Scientist: The target is an archaeal pentapeptide repeat-containing protein, with this sequence: MGSDDEPKPLDWSFQGRSGADLHKAIHPNSNFKRCILEEADLTEANFEGSDFSRAAMRGANLMKSNFDNCDFRGADLRKAKMNMADFRNCKLTGADLRGIRGRYAIWQGADWWNAKVDEDLAKVLQKKWRRPESDAPSQD

The starting nanobody, numbered sequentially along its chain, is: QVQLVESGGGLVRTGGSLRLSCAASGSIGRILVFKWYRQAPGLQREWIATIHDDGVASYASSVEGRFTGSRENEETVYLYLNNLEPEDTAVYYCEVLPAGETPGYWGQGTQVTVSS

Colleague: Every structure and binding outcome here is computed rather than measured.

Scientist: The first step is P98L, in CDR3. Is it enhancing, neutral or detrimental for affinity?

Colleague: Enhancing, by prediction, so it becomes the incumbent, the design to beat. Both proline and leucine hydrogen-bond to the target's Gln108 through their backbone, so the contacts don't explain the gain. Removing proline's ring may let the loop settle more comfortably.

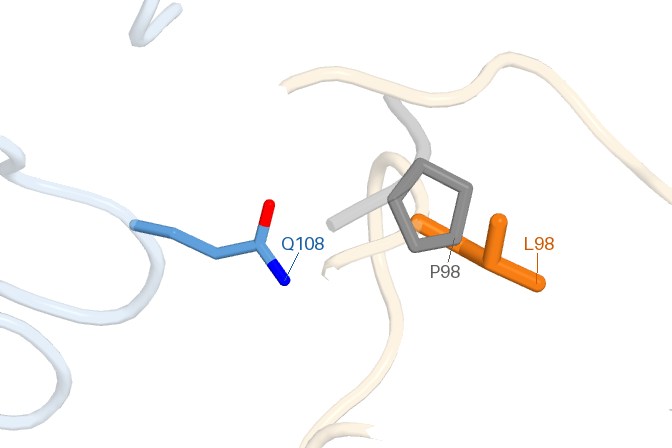
Close-up of P98L beside Gln108, with the old side chain gray, the new one orange and target residues blue. Each close-up shows one of several predicted models, with close polar atoms joined by dashes; only those that persist from model to model count as bonds in the text.

Scientist: Relative to the incumbent, does D53P with S58T, both in CDR2, bind more tightly or loosely?

Colleague: Far more loosely, as modelled, with no reliable bound arrangement. Asp53 forms a salt bridge with the target's Lys128, and Ser58 rests against its Met84. Proline removes the charge and constrains the backbone, while threonine adds a branch. Either could be responsible.

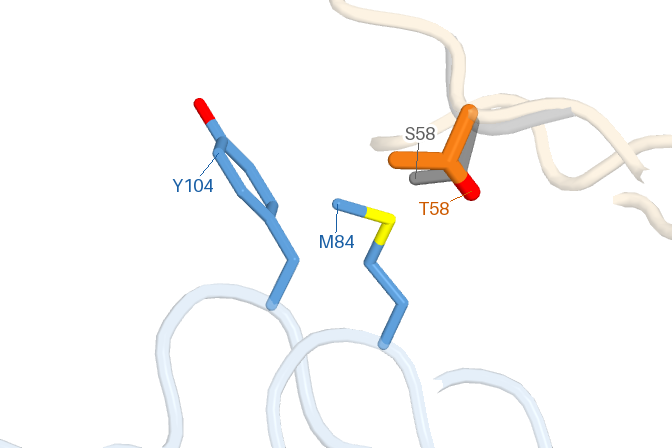
S58T near the target's Met84 and Tyr104, overlaid on the earlier design's pose.

Scientist: In which direction do V33L in CDR1 and L98Q in CDR3 push binding?

Colleague: Steeply downward, in the prediction. In the incumbent, Val33 grazes the target's Ile106 and Leu98 makes the backbone bond to Gln108. The variant finds no dependable placement, so I can't separate the extra bulk at 33 from the new polarity at 98.

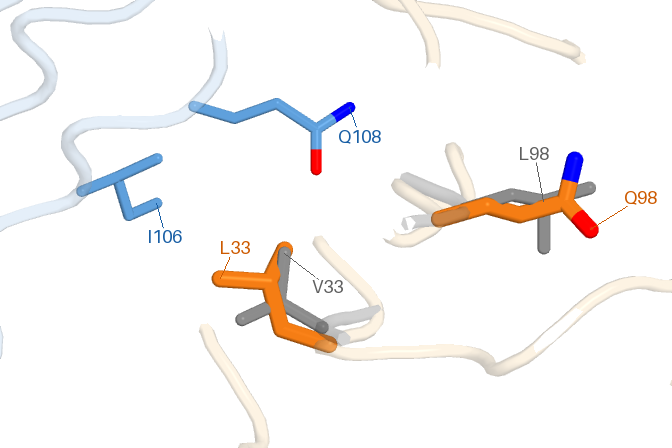
V33L and L98Q with the target's Ile106 and Gln108, overlaid on the earlier design's pose.

Scientist: What's the likely effect of G100N, in CDR3?

Colleague: Likely a loss in binding. Gly100 brushes the target's Gln108, whereas asparagine makes no consistent contact. Glycine permits backbone angles that other residues find costly, and this loop may benefit from that freedom.

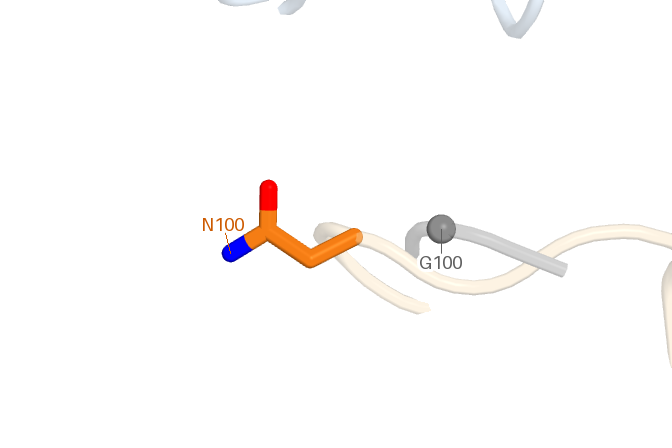
Close-up of G100N, with no target residue near enough to draw.

Scientist: Does E95Q, also in CDR3, tend to improve or spoil binding?

Colleague: It's predicted to spoil it badly. Glu95 makes a salt bridge with the target's Arg88, and with glutamine there is no trustworthy pose. The two side chains are nearly the same shape, which points to the negative charge. The binder's Lys35 also lies near Arg88, so Glu95 may offset that repulsion.

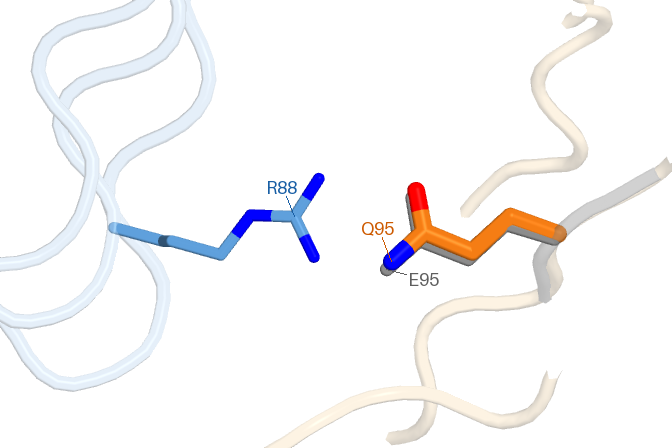
E95Q beside the target's Arg88, overlaid on the earlier design's pose.

Scientist: If L97M and G100N were made together in CDR3, would you call the binder stronger or weaker?

Colleague: Weaker, as computed. Leu97 lies against the target's Arg88, and methionine extends that contact to Ile106 and Gln108. Asn100 skims the target's Trp129 and Arg130 instead of Gln108, and the binder's Val33 settles against Ile106. G100N was unfavorable alone, so it may account for the loss despite the added contacts.

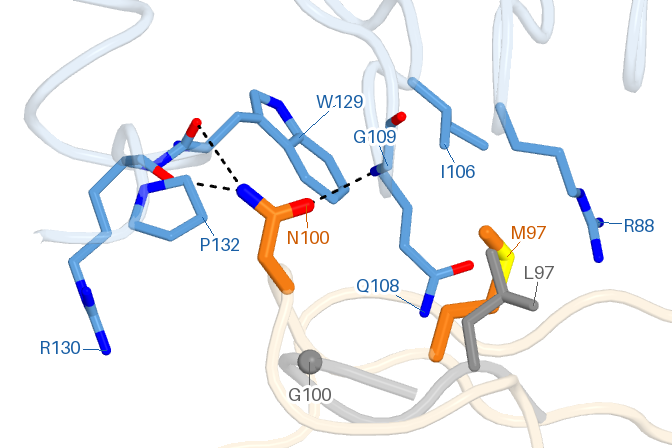
L97M and G100N amid target residues including Arg88, Ile106, Gln108, Trp129 and Arg130.

Scientist: How would you classify the effect of L97I on affinity?

Colleague: Neutral in the prediction, so Leu97 stays. Like methionine, isoleucine keeps the contact with the target's Arg88 and adds Ile106 and Gln108. Touching more residues doesn't necessarily make a better interface.

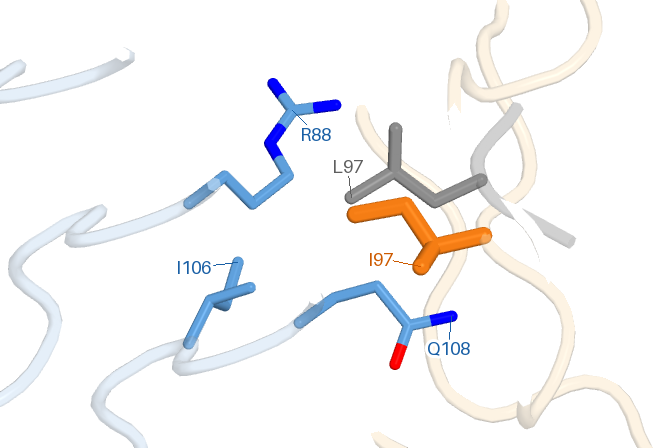
L97I with the target's Arg88, Ile106 and Gln108.

Scientist: Is the CDR3 variant T102I tighter or looser than the incumbent?

Colleague: Much looser, by prediction. Thr102 sits against the target's Gln108, but the isoleucine variant can't be placed with confidence. It keeps threonine's branching while trading the hydroxyl for hydrocarbon, which may suit this polar patch poorly.

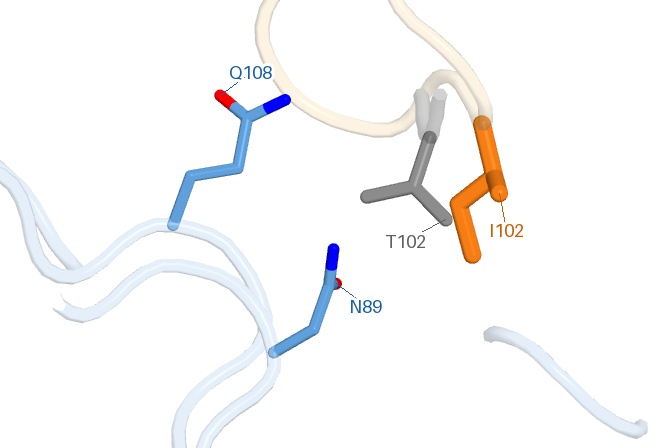
T102I near the target's Asn89 and Gln108, overlaid on the earlier design's pose.

Scientist: Which way do E95Q and T102Q together move binding?

Colleague: Far downward, as modelled, with no convincing complex. The mutations replace both the acid paired with the target's Arg88 and the threonine against its Gln108. E95Q was this damaging alone, so we learn little about Gln102 except that it offers no rescue.

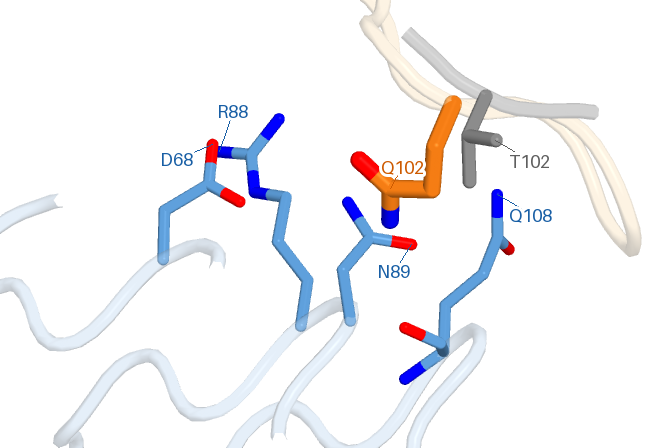
T102Q near the target's Asp68, Arg88, Asn89 and Gln108, overlaid on the earlier design's pose.

Scientist: What should we expect from H52L with V56I, in CDR2?

Colleague: Likely a gain in binding, and both mutations enter the incumbent. Both positions lie against the target's Tyr104 before and after. The binder's Asp54 loses its hydrogen bond to that tyrosine, while Val33 gains firmer contact with the target's Ile106. More hydrophobic cover for the aromatic ring may outweigh the lost bond, though neither mutation can be credited alone.

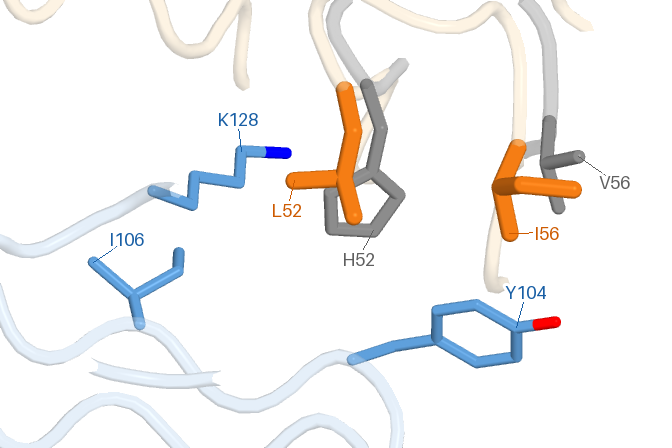
H52L and V56I with the target's Tyr104, Ile106 and Lys128.

Scientist: Does S58Y, in the same loop, help or harm binding?

Colleague: It's predicted to help, and it is carried forward. Serine contacts the target's Met84. Tyrosine keeps that contact, leans against the target's Tyr104 and hydrogen-bonds to that residue's backbone. A long ring tipped with a hydroxyl seems well suited to covering nonpolar surface while reaching a polar partner.

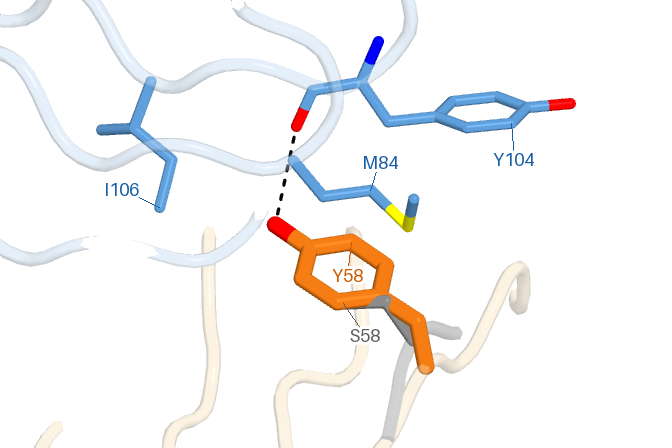
S58Y with the target's Met84, Tyr104 and Ile106.

Scientist: With T102Q alone, would this incumbent become stronger or weaker?

Colleague: Neither; predicted binding is comparable, so Thr102 stays. Threonine now only skirts the target's Asn89, Gln108 and Gly109. Glutamine hydrogen-bonds to Asn89, but such a bond may merely replace one with water. This fits a preference for polar residues here, although isoleucine was tried in an earlier background.

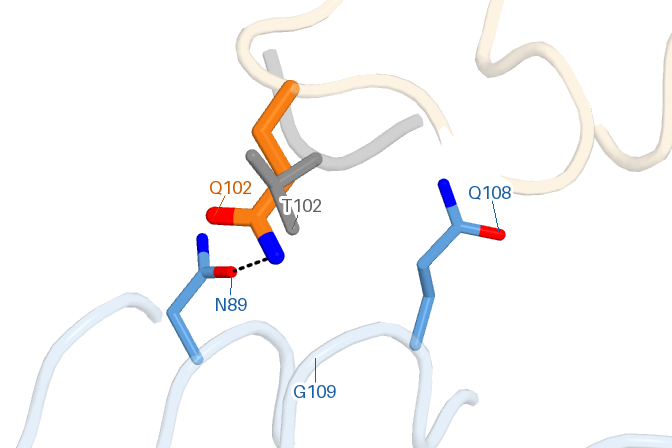
T102Q with the target's Asn89, Gln108 and Gly109.

Scientist: Is L52R in CDR2, with E101L in CDR3, enhancing, neutral or detrimental?

Colleague: Strongly detrimental, as computed. Arg52 keeps leucine's contact with the target's Tyr104 and hydrogen-bonds to its backbone, but brings positive charge near the target's Lys128. The binder's Tyr58 loses its own bond to that backbone. Meanwhile, Glu101's backbone bond to the target's Gln108 gives way to leucine's glancing contact with Gln108 and Gly109. Repulsion and lost bonds could both contribute.

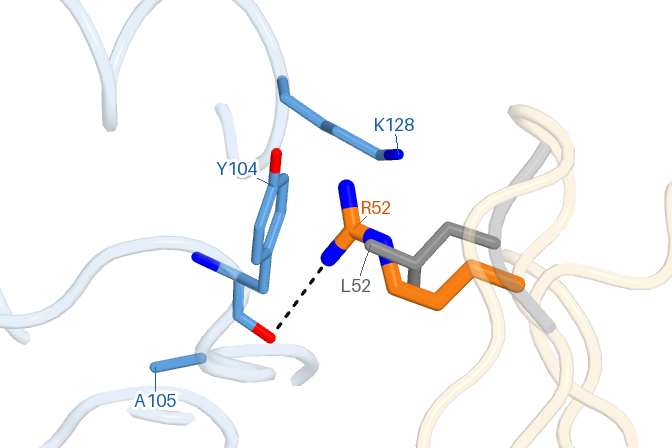
L52R with the target's Tyr104, Ala105 and Lys128.

Scientist: Against the incumbent, is E95D a tighter or looser binder?

Colleague: Far looser, in the prediction, even though aspartate keeps the salt bridge to the target's Arg88. Elsewhere, the binder's Leu32 loses contact with the target's Trp129. Aspartate is one carbon shorter, so reaching the arginine may pull the binder out of position. Charge alone doesn't seem enough.

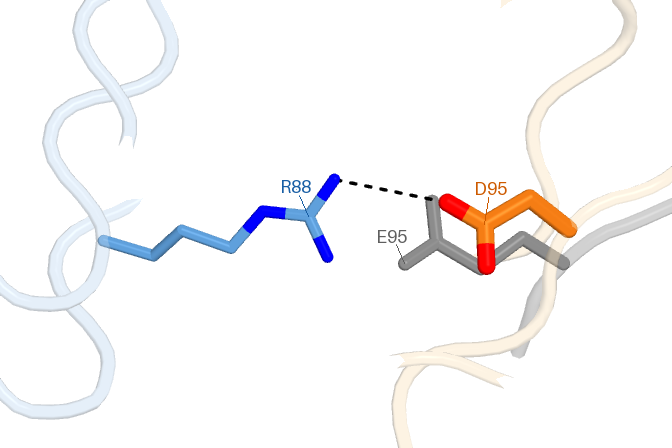
E95D beside the target's Arg88.

Scientist: Where do E95T and L98A together push binding?

Colleague: Sharply downward, as modelled. Thr95 loses the salt bridge to the target's Arg88 and finds no lasting partner, and the backbone bond from 98 to Gln108 fades to a light touch. The binder also loses Leu32's contact with Trp129, Tyr58's bond to Tyr104 and Glu101's bond to Gln108. The other replacements at 95 make threonine a suspect, but alanine may contribute.

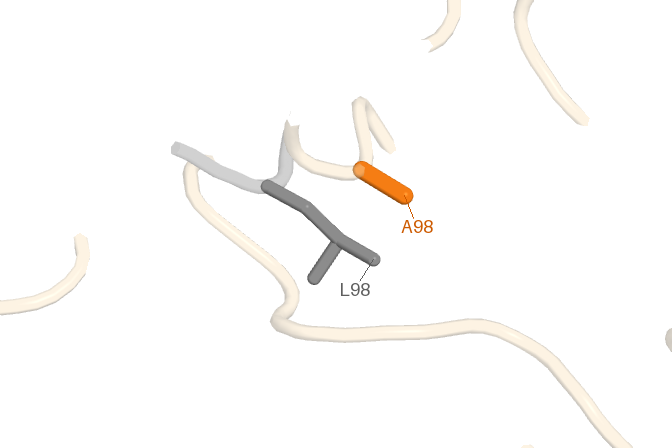
Close-up of L98A, with no target residue near enough to draw.

Scientist: What's the likely effect of V33E in CDR1 with Y58W in CDR2?

Colleague: Likely a large loss, with no credible docked structure. Val33 rests on the target's Ile106, a poor neighbor for a charge. Tyr58 spans the target's Met84 and Tyr104, and tryptophan is bulkier and lacks the hydroxyl that could bond to Tyr104's backbone. Their separate effects are unknown.

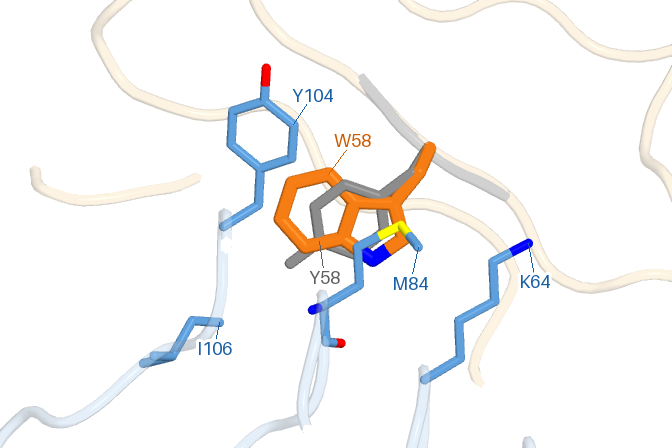
Y58W near the target's Lys64, Met84, Tyr104 and Ile106, overlaid on the earlier design's pose.

Scientist: Which design comes out best overall?

Colleague: The one carrying H52L, V56I, S58Y and P98L. It's predicted to bind far better than the start, with a confidently modelled interface.

Its sequence is: QVQLVESGGGLVRTGGSLRLSCAASGSIGRILVFKWYRQAPGLQREWIATILDDGIAYYASSVEGRFTGSRENEETVYLYLNNLEPEDTAVYYCEVLLAGETPGYWGQGTQVTVSS

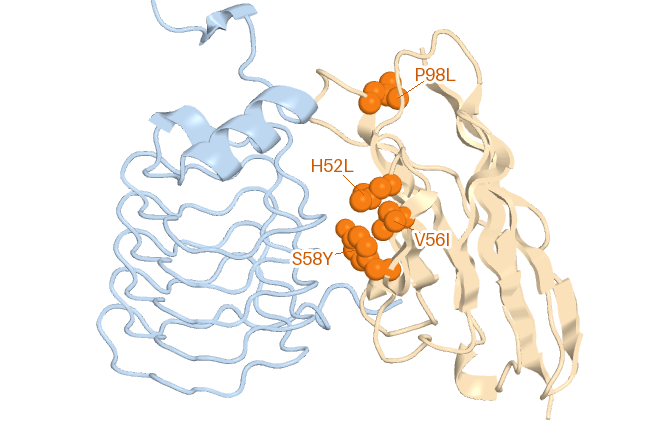
The whole final complex, with the target pale blue, the binder pale orange and side chains that differ from the start as orange spheres.

Scientist: So what does this target want from a binder?

Colleague: The predictions favor hydrophobic cover around the target's Tyr104, from leucine at 52 and isoleucine at 56, with tyrosine at 58 adding a hydrogen bond and contacting Met84. At 95 they favor glutamate, whose charge and length both appear to matter opposite the target's Arg88. They also favor leucine over proline at 98, glycine over asparagine at 100, and leucine or isoleucine at 97. The backbones of 98 and 101 hold the target's Gln108.

Other modelled contacts were never tested individually. From binder to target, Leu32 meets Trp129 and Val33 meets Ile106, while salt bridges join Lys35 to Asp86, Asp53 to Lys128 and Glu64 to Lys64. The binder's Gln44, Trp47, Tyr59 and Ser61 extend the interface.

The predictions argue against shortening or neutralizing Glu95, or putting isoleucine at 102. More tentatively, since these came in paired mutations, they discourage positive charge at 52, losing the acid at 53, bulk or charge at 33, and tryptophan at 58.